The target is the sulfurtransferase TusA from Alphaproteobacteria.

Target sequence: MADLEVDALGLLCPLPVLRLRKRMAPLPSGATVVLLADDPAAQIDVPHFCAEGGHEFLGVEGHAYSLRKG

Starting nanobody (VHH), numbered sequentially along the chain: QVQLQESGGGLVQAGGSLRLSCAASGRIDDDILMGWYRQAPGKEREFVATISWEGYTHYADSVKGRFTISRDNAKNTVYLQMNSLKPEDTAVYYCAAADFWRAGAAFFTGEGIDYWGQGTQVTVSS

Co-folded model of the target and the binder:
Amino acid sequence: MADLEVDALGLLCPLPVLRLRKRMAPLPSGATVVLLADDPAAQIDVPHFCAEGGHEFLGVEGHAYSLRKG
Amino acid sequence: QVQLQESGGGLVQAGGSLRLSCAASGRIDDDILMGWYRQAPGKEREFVATISWEGYTHYADSVKGRFTISRDNAKNTVYLQMNSLKPEDTAVYYCAAADFWRAGAAFFTGEGIDYWGQGTQVTVSS
């Protein structure tokens, strides 16, 4: 079970990753986060967000993008 | 409070280019989403493009591939590079800004916009 789930279904880029950044900011390193996003742009944006922010992208299943905060 | 000042509008022939600037004053942080709207005579304002503090962008379908939004965070300024301009692009262009958390999807309808600039006229002649 993830430490945080961020609901961004129905939101267009850039809102999903902005919500993700905002919601995960207070979490400690190592926390697991799931973003729920159905905008196709998230397939590119979430891995990019992880790379830029030093987070580990764990994968995607359906609309659920998983990552570990770095 | 945020104040927005557009510049760079003008008259250009079809196929030409213009670059719009929007300088923001006041407290701008990474919670403020900035972008561009436009309003042609007799029509409603329509979304054109947005860019986040980090550089994530979204464009209306009608301008995709022709317009590029960018920003300079040190100057609190966003730019709209408009290429391959068409007469249909003729409009008053407005800089827009809102807190993305409060606005949510309403950012794209205009209803969630907290701050509007005064507008700059772009006229594309055939």

All structures and binding effects described here are computed predictions, not experimental measurements.

Round 1 tests F108W in the binder's CDR3, where F108 rests against target L12 and L15. The variant is predicted to be far less able to bind the target. No reliable binding pose emerges, so the cause is uncertain, though the larger ring may fit poorly between the leucines. The starting sequence remains the working design.

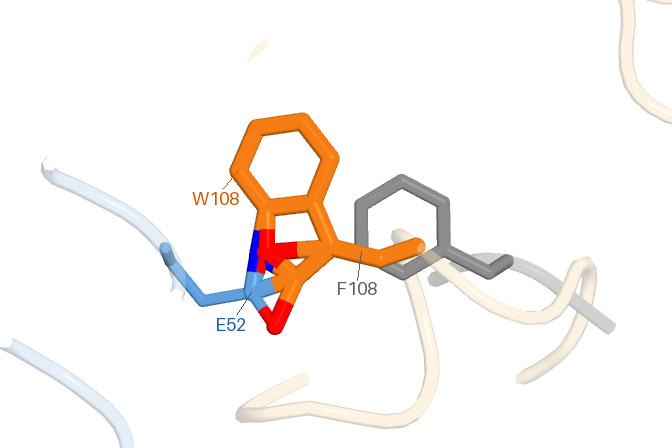
F108W is shown near target E52, with the old binder overlaid on the new pose, the old side chain gray, the new one orange and target residues blue. The close-ups each come from a single predicted structure, whose polar contacts are dashed; some don't hold up in repeat predictions, and the text doesn't count them.

Round 2 makes D30Q in CDR1. D30 lies against target R21, forming a salt bridge and a backbone hydrogen bond with it. Once D30Q is introduced, predicted binding becomes much tighter, and the substitution joins the working design. Q30 gives up the salt bridge but keeps the other interactions. Elsewhere, binder D31 pairs with target R21, binder Y56 hydrogen-bonds to the backbone of target F49, and binder F100 reaches target K22. The gain may therefore come from the wider interface settling more closely.

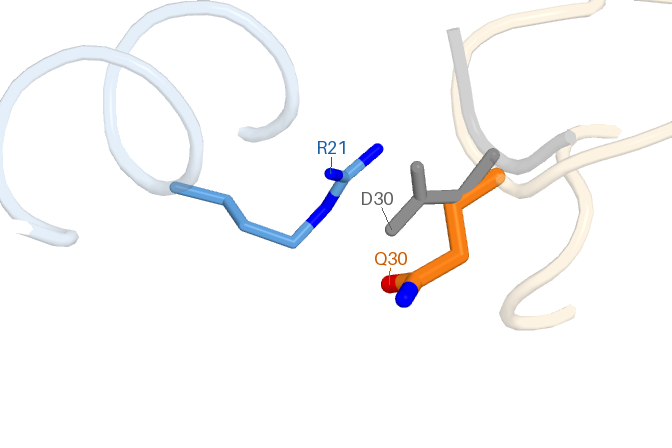
D30Q is shown with target R21.

Round 3 tests G104L in CDR3, where the glycine only grazes target L15. Carrying G104L, the binder is expected to bind far worse than the working design. It can no longer be placed on the target with confidence. The loop may need glycine's small size or its unusual backbone freedom.

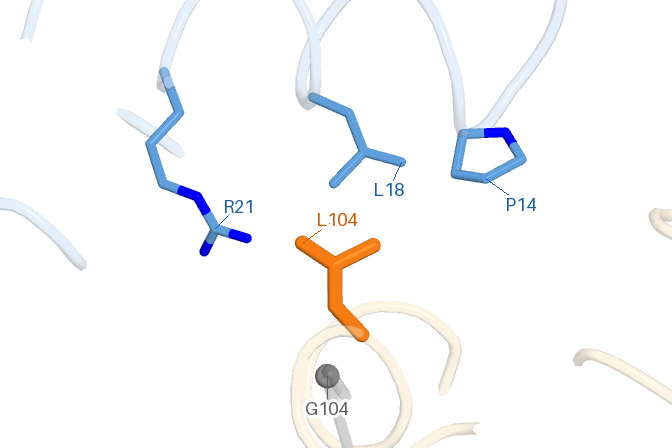
G104L is shown in overlay with target P14, L18 and R21.

Round 4 makes F100Y in CDR3, where F100 lies across the target's helical residues L15, L18, R19 and K22. The binder ends up with much poorer predicted binding, and its pose is uncertain. Tyrosine adds only a hydroxyl, which suggests that this largely nonpolar surface offers that group neither room nor a hydrogen-bonding partner.

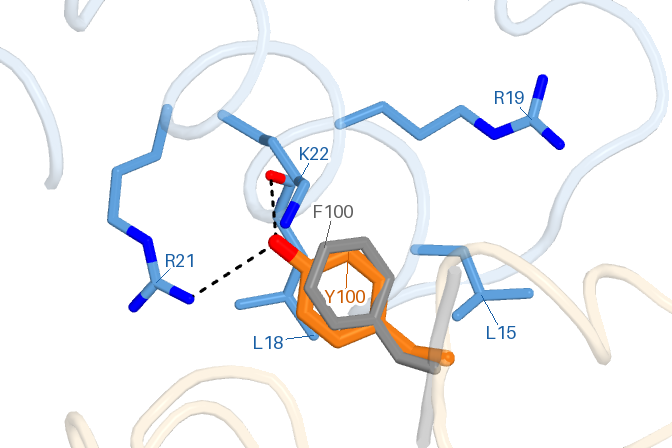
F100Y is shown with target L15, L18, R19, R21 and K22.

Round 5 tests S52N in CDR2, where the serine sits against target P14 and L18. Against the working design, the variant loses heavily on predicted affinity. No dependable pose is found. A plausible reading is that serine occupies a space too tight for the larger amide.

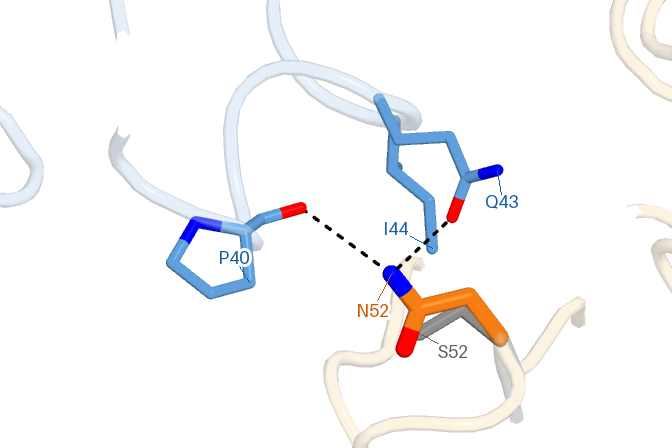
S52N is shown in overlay with target P40, Q43 and I44.

Round 6 makes F107L at a CDR3 position with no lasting target contact. The substitution is expected to leave the binder much less able to bind. L107 brushes target L15, and binder S52 loses contact with target P14, but these small shifts do not explain so large a drop. The phenylalanine may support the shape of CDR3 from within the binder.

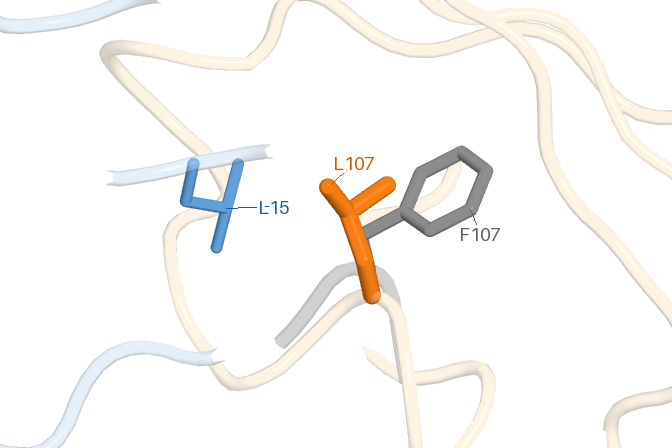
F107L is shown with target L15.

Round 7 returns to the CDR2 serine beside target P14 and L18, with S52R. Once arginine is introduced, modelled binding becomes far weaker. The binder has no well-defined pose, consistent with a long, charged side chain crowding a close, nonpolar contact.

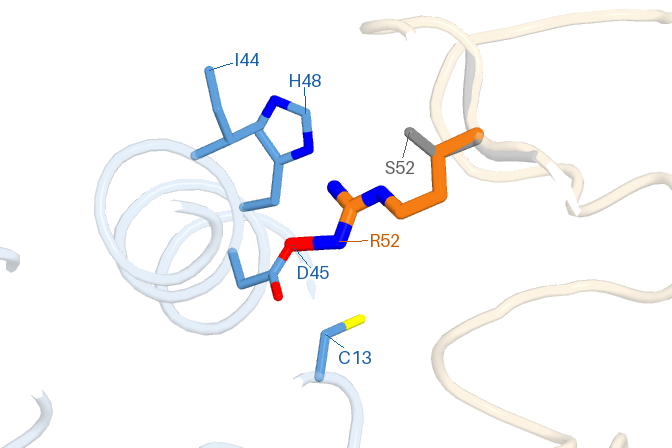
S52R is shown in overlay with target C13, I44, D45 and H48.

Round 8 tests H58N in CDR2, where the histidine touches the target's loop residues L12 and C13. Carrying H58N, the binder is predicted to bind better than the working design, and the substitution is kept. N58 leaves target L12 but stays against C13 and hydrogen-bonds to its backbone. A compact amide probably suits this loop, where backbone groups can be free to pair. Binder S52 loses target P14 here too, so that contact appears dispensable.

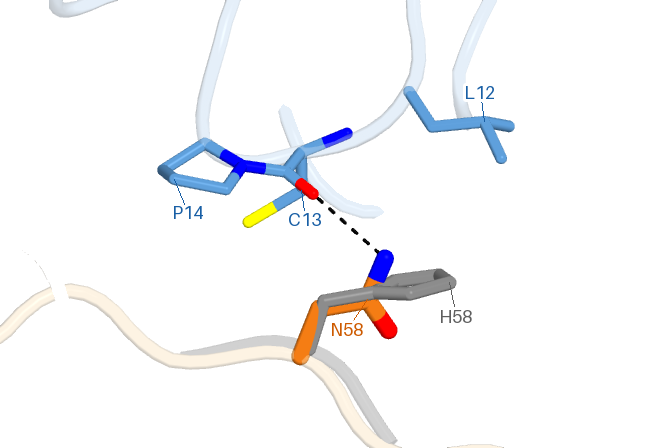
H58N is shown with target L12, C13 and P14.

Round 9 makes W101E in CDR3, where the tryptophan lies against target R19, K22 and R23. The binder ends up binding better in the prediction, and W101E is carried forward. E101 forms salt bridges with target R19 and R23 while still touching K22, although binder D31 loses its bridge to target R21. This basic stretch of helix seems better served by an opposite charge than by a broad aromatic ring.

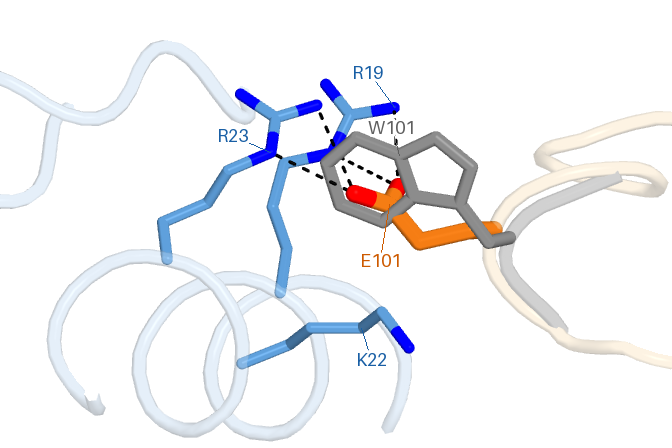
W101E is shown with target R19, K22 and R23.

Round 10 tests D31L in CDR1, where the aspartate forms a salt bridge with target K22. Against the working design, the variant loses by a wide margin on computed affinity. L31 still touches the lysine but cannot pair with its charge, which suggests that the charge is what makes this contact valuable.

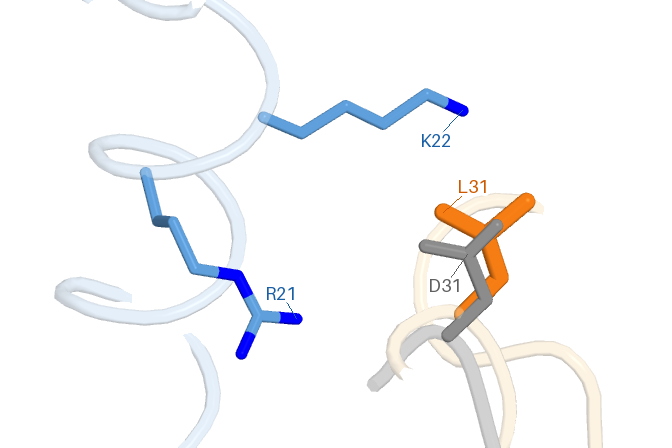
D31L is shown with target R21 and K22.

Round 11 repeats F108W, now in a working design containing D30Q, H58N and W101E. Binder F108 still contacts target L12 and L15. The variant is predicted to be far less able to bind. This time a pose is resolved: W108 touches target L12, C13 and P14 but leaves L15, and binder Y56 loses both its packing and its hydrogen bond with target F49. The larger ring apparently sits differently and disturbs another part of the interface.

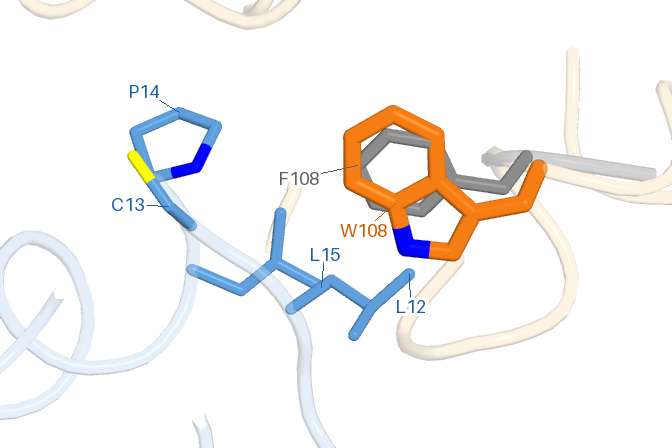
F108W is shown with target L12, C13, P14 and L15.

Round 12 makes S52K in CDR2, where the serine now contacts only target L18. Once S52K is introduced, the nanobody is expected to become a much weaker binder. Its placement is again unreliable. Asparagine, arginine and lysine all fare badly here, and since asparagine is neutral, size is a likelier common cause than charge.

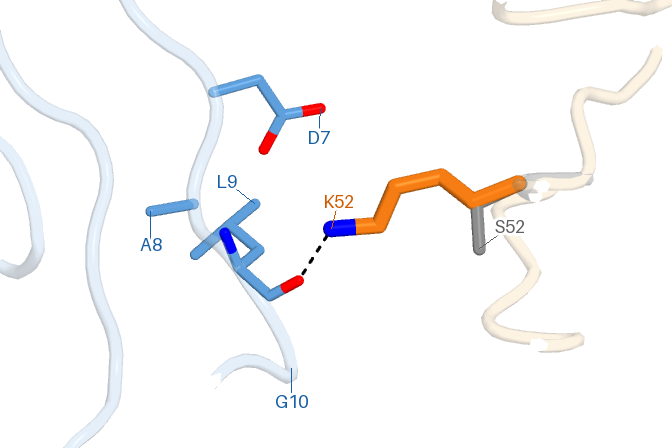
S52K is shown in overlay with target D7, A8, L9 and G10.

Round 13 tests N58W in CDR2, where the asparagine touches target C13 and hydrogen-bonds to its backbone. Carrying N58W, the binder is modelled as binding far worse than the working design, and no trustworthy pose results. Tryptophan probably cannot reproduce the amide's hydrogen bond in the space available. The order of asparagine, then histidine, then tryptophan fits a preference for a small polar group.

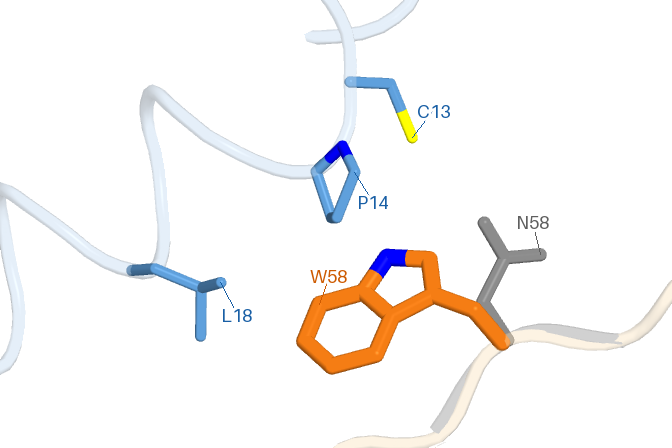
N58W is shown in overlay with target C13, P14 and L18.

Round 14 makes A105I in CDR3, where the alanine makes only glancing contact with target L11 and L15. The binder ends up with about the same predicted binding as before, and the working design keeps alanine. I105 settles against target L11 and L12, while binder Y56 stops packing against target F49. The gain and loss may offset each other, or both may be minor.

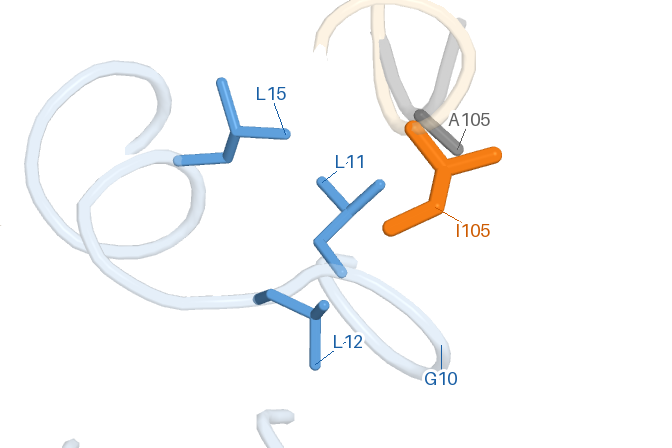
A105I is shown with target G10, L11, L12 and L15.

Round 15 tests E101G in CDR3, where the glutamate pairs with target R19 and R23 and touches K22. Against the working design, the variant loses on predicted affinity. G101 makes no persistent target contact, and neighboring binder F100 loses touch with target R19. The result supports the view that glutamate contributes through its salt bridges, although added loop flexibility could also play a part.

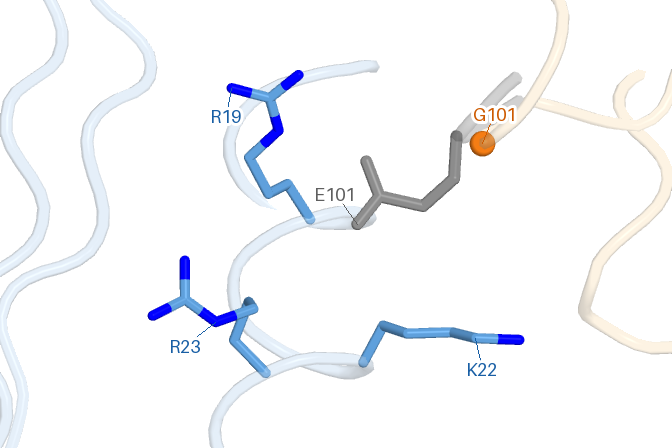
E101G is shown with target R19, K22 and R23.

Round 16 makes L33F in CDR1, where the leucine rests on target P14. The substitution is expected to leave the binder far less able to bind the target. The complex has no clearly defined arrangement. Both side chains are hydrophobic, so the bulk and rigidity of the ring are the more likely problem.

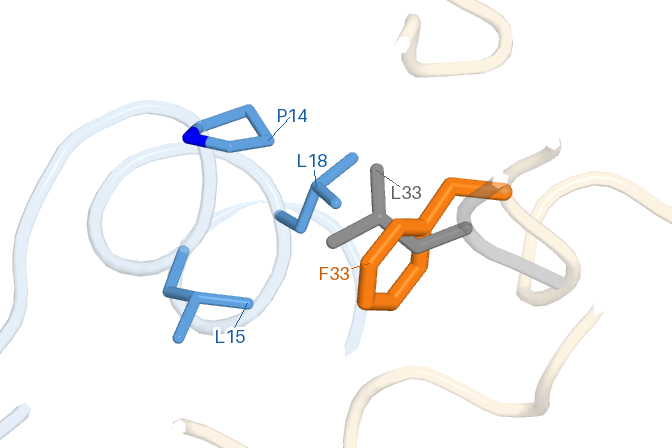
L33F is shown in close-up with target P14, L15 and L18.

Round 17 tests F108V at the CDR3 phenylalanine that contacts target L12 and L15. Once F108V is introduced, computed binding becomes much weaker. V108 has no stable contact with the target, and a regained salt bridge between binder D31 and target R21 does not compensate. With valine apparently too short and tryptophan too large, phenylalanine seems to match this site in both reach and shape.

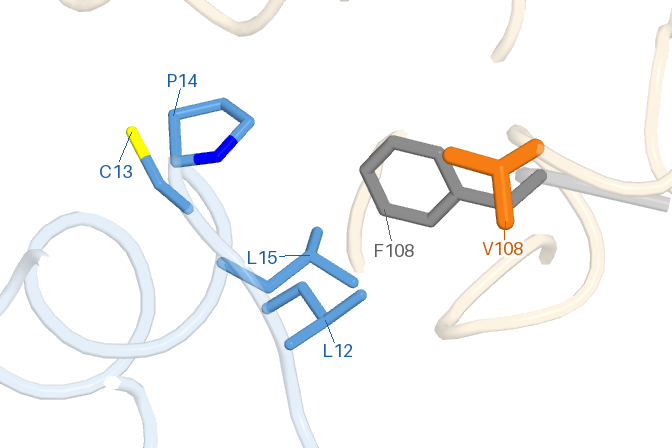
F108V is shown with target L12, C13, P14 and L15.

Round 18 makes A105L at the CDR3 alanine that lightly touches target L11 and L15. Carrying A105L, the binder is predicted to bind much like the working design, which stays unchanged. L105 lies against target L11 and L12, and binder D31 regains its salt bridge with target R21. As with isoleucine, added contacts bring no clear benefit, perhaps because this position lies at the tolerant edge of the interface.

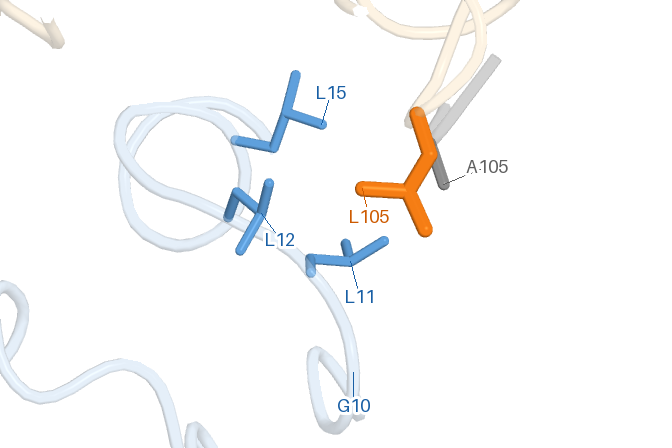
A105L is shown with target G10, L11, L12 and L15.

The best design of the series carries D30Q, H58N and W101E. It is predicted to bind far better than the starting nanobody, and its interface is modelled with confidence.

Final sequence: QVQLQESGGGLVQAGGSLRLSCAASGRIDQDILMGWYRQAPGKEREFVATISWEGYTNYADSVKGRFTISRDNAKNTVYLQMNSLKPEDTAVYYCAAADFERAGAAFFTGEGIDYWGQGTQVTVSS

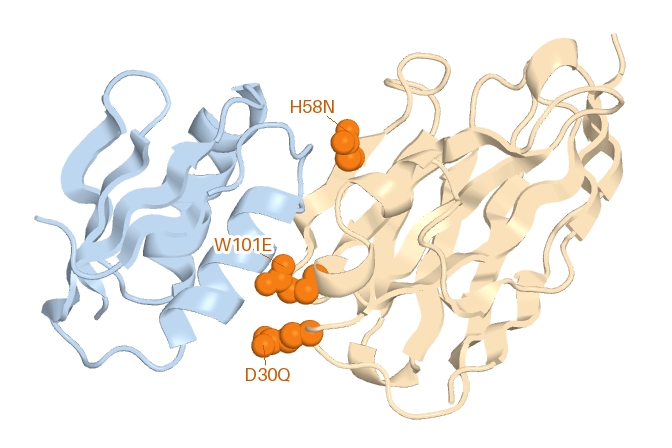
The final complex is shown with the target pale blue, the binder pale orange and the side chains changed by D30Q, H58N and W101E as orange spheres.

The predictions favor a binder that fits closely sized nonpolar side chains to TusA's hydrophobic patch: phenylalanine at 108 against target L12 and L15, phenylalanine at 100 over target L15 and L18, and leucine at 33 on target P14. Beside this patch, the target's basic helix is best met by acids, with binder E101 pairing with target R19 and R23, and binder D31 with target K22. An acid is not preferred everywhere, since neutral glutamine at 30 outranks aspartate beside target R21. At 58, the preference is for a small amide that can hydrogen-bond to the backbone of target C13. Binder E54 also pairs with target R21, and binder Y56 spans target P14, V17, D45, H48 and F49, although neither position is varied here.

The predictions weigh against extra bulk at binder positions 33, 52, 58, 104 and 108, a hydroxyl on the ring at 100, and removal of the acids at 31 and 101. They also disfavor shrinking F108 or F107, even though F107 has no lasting target contact. Position 105 accepts larger aliphatic side chains without a predicted gain, whereas S52 and G104 appear best kept small.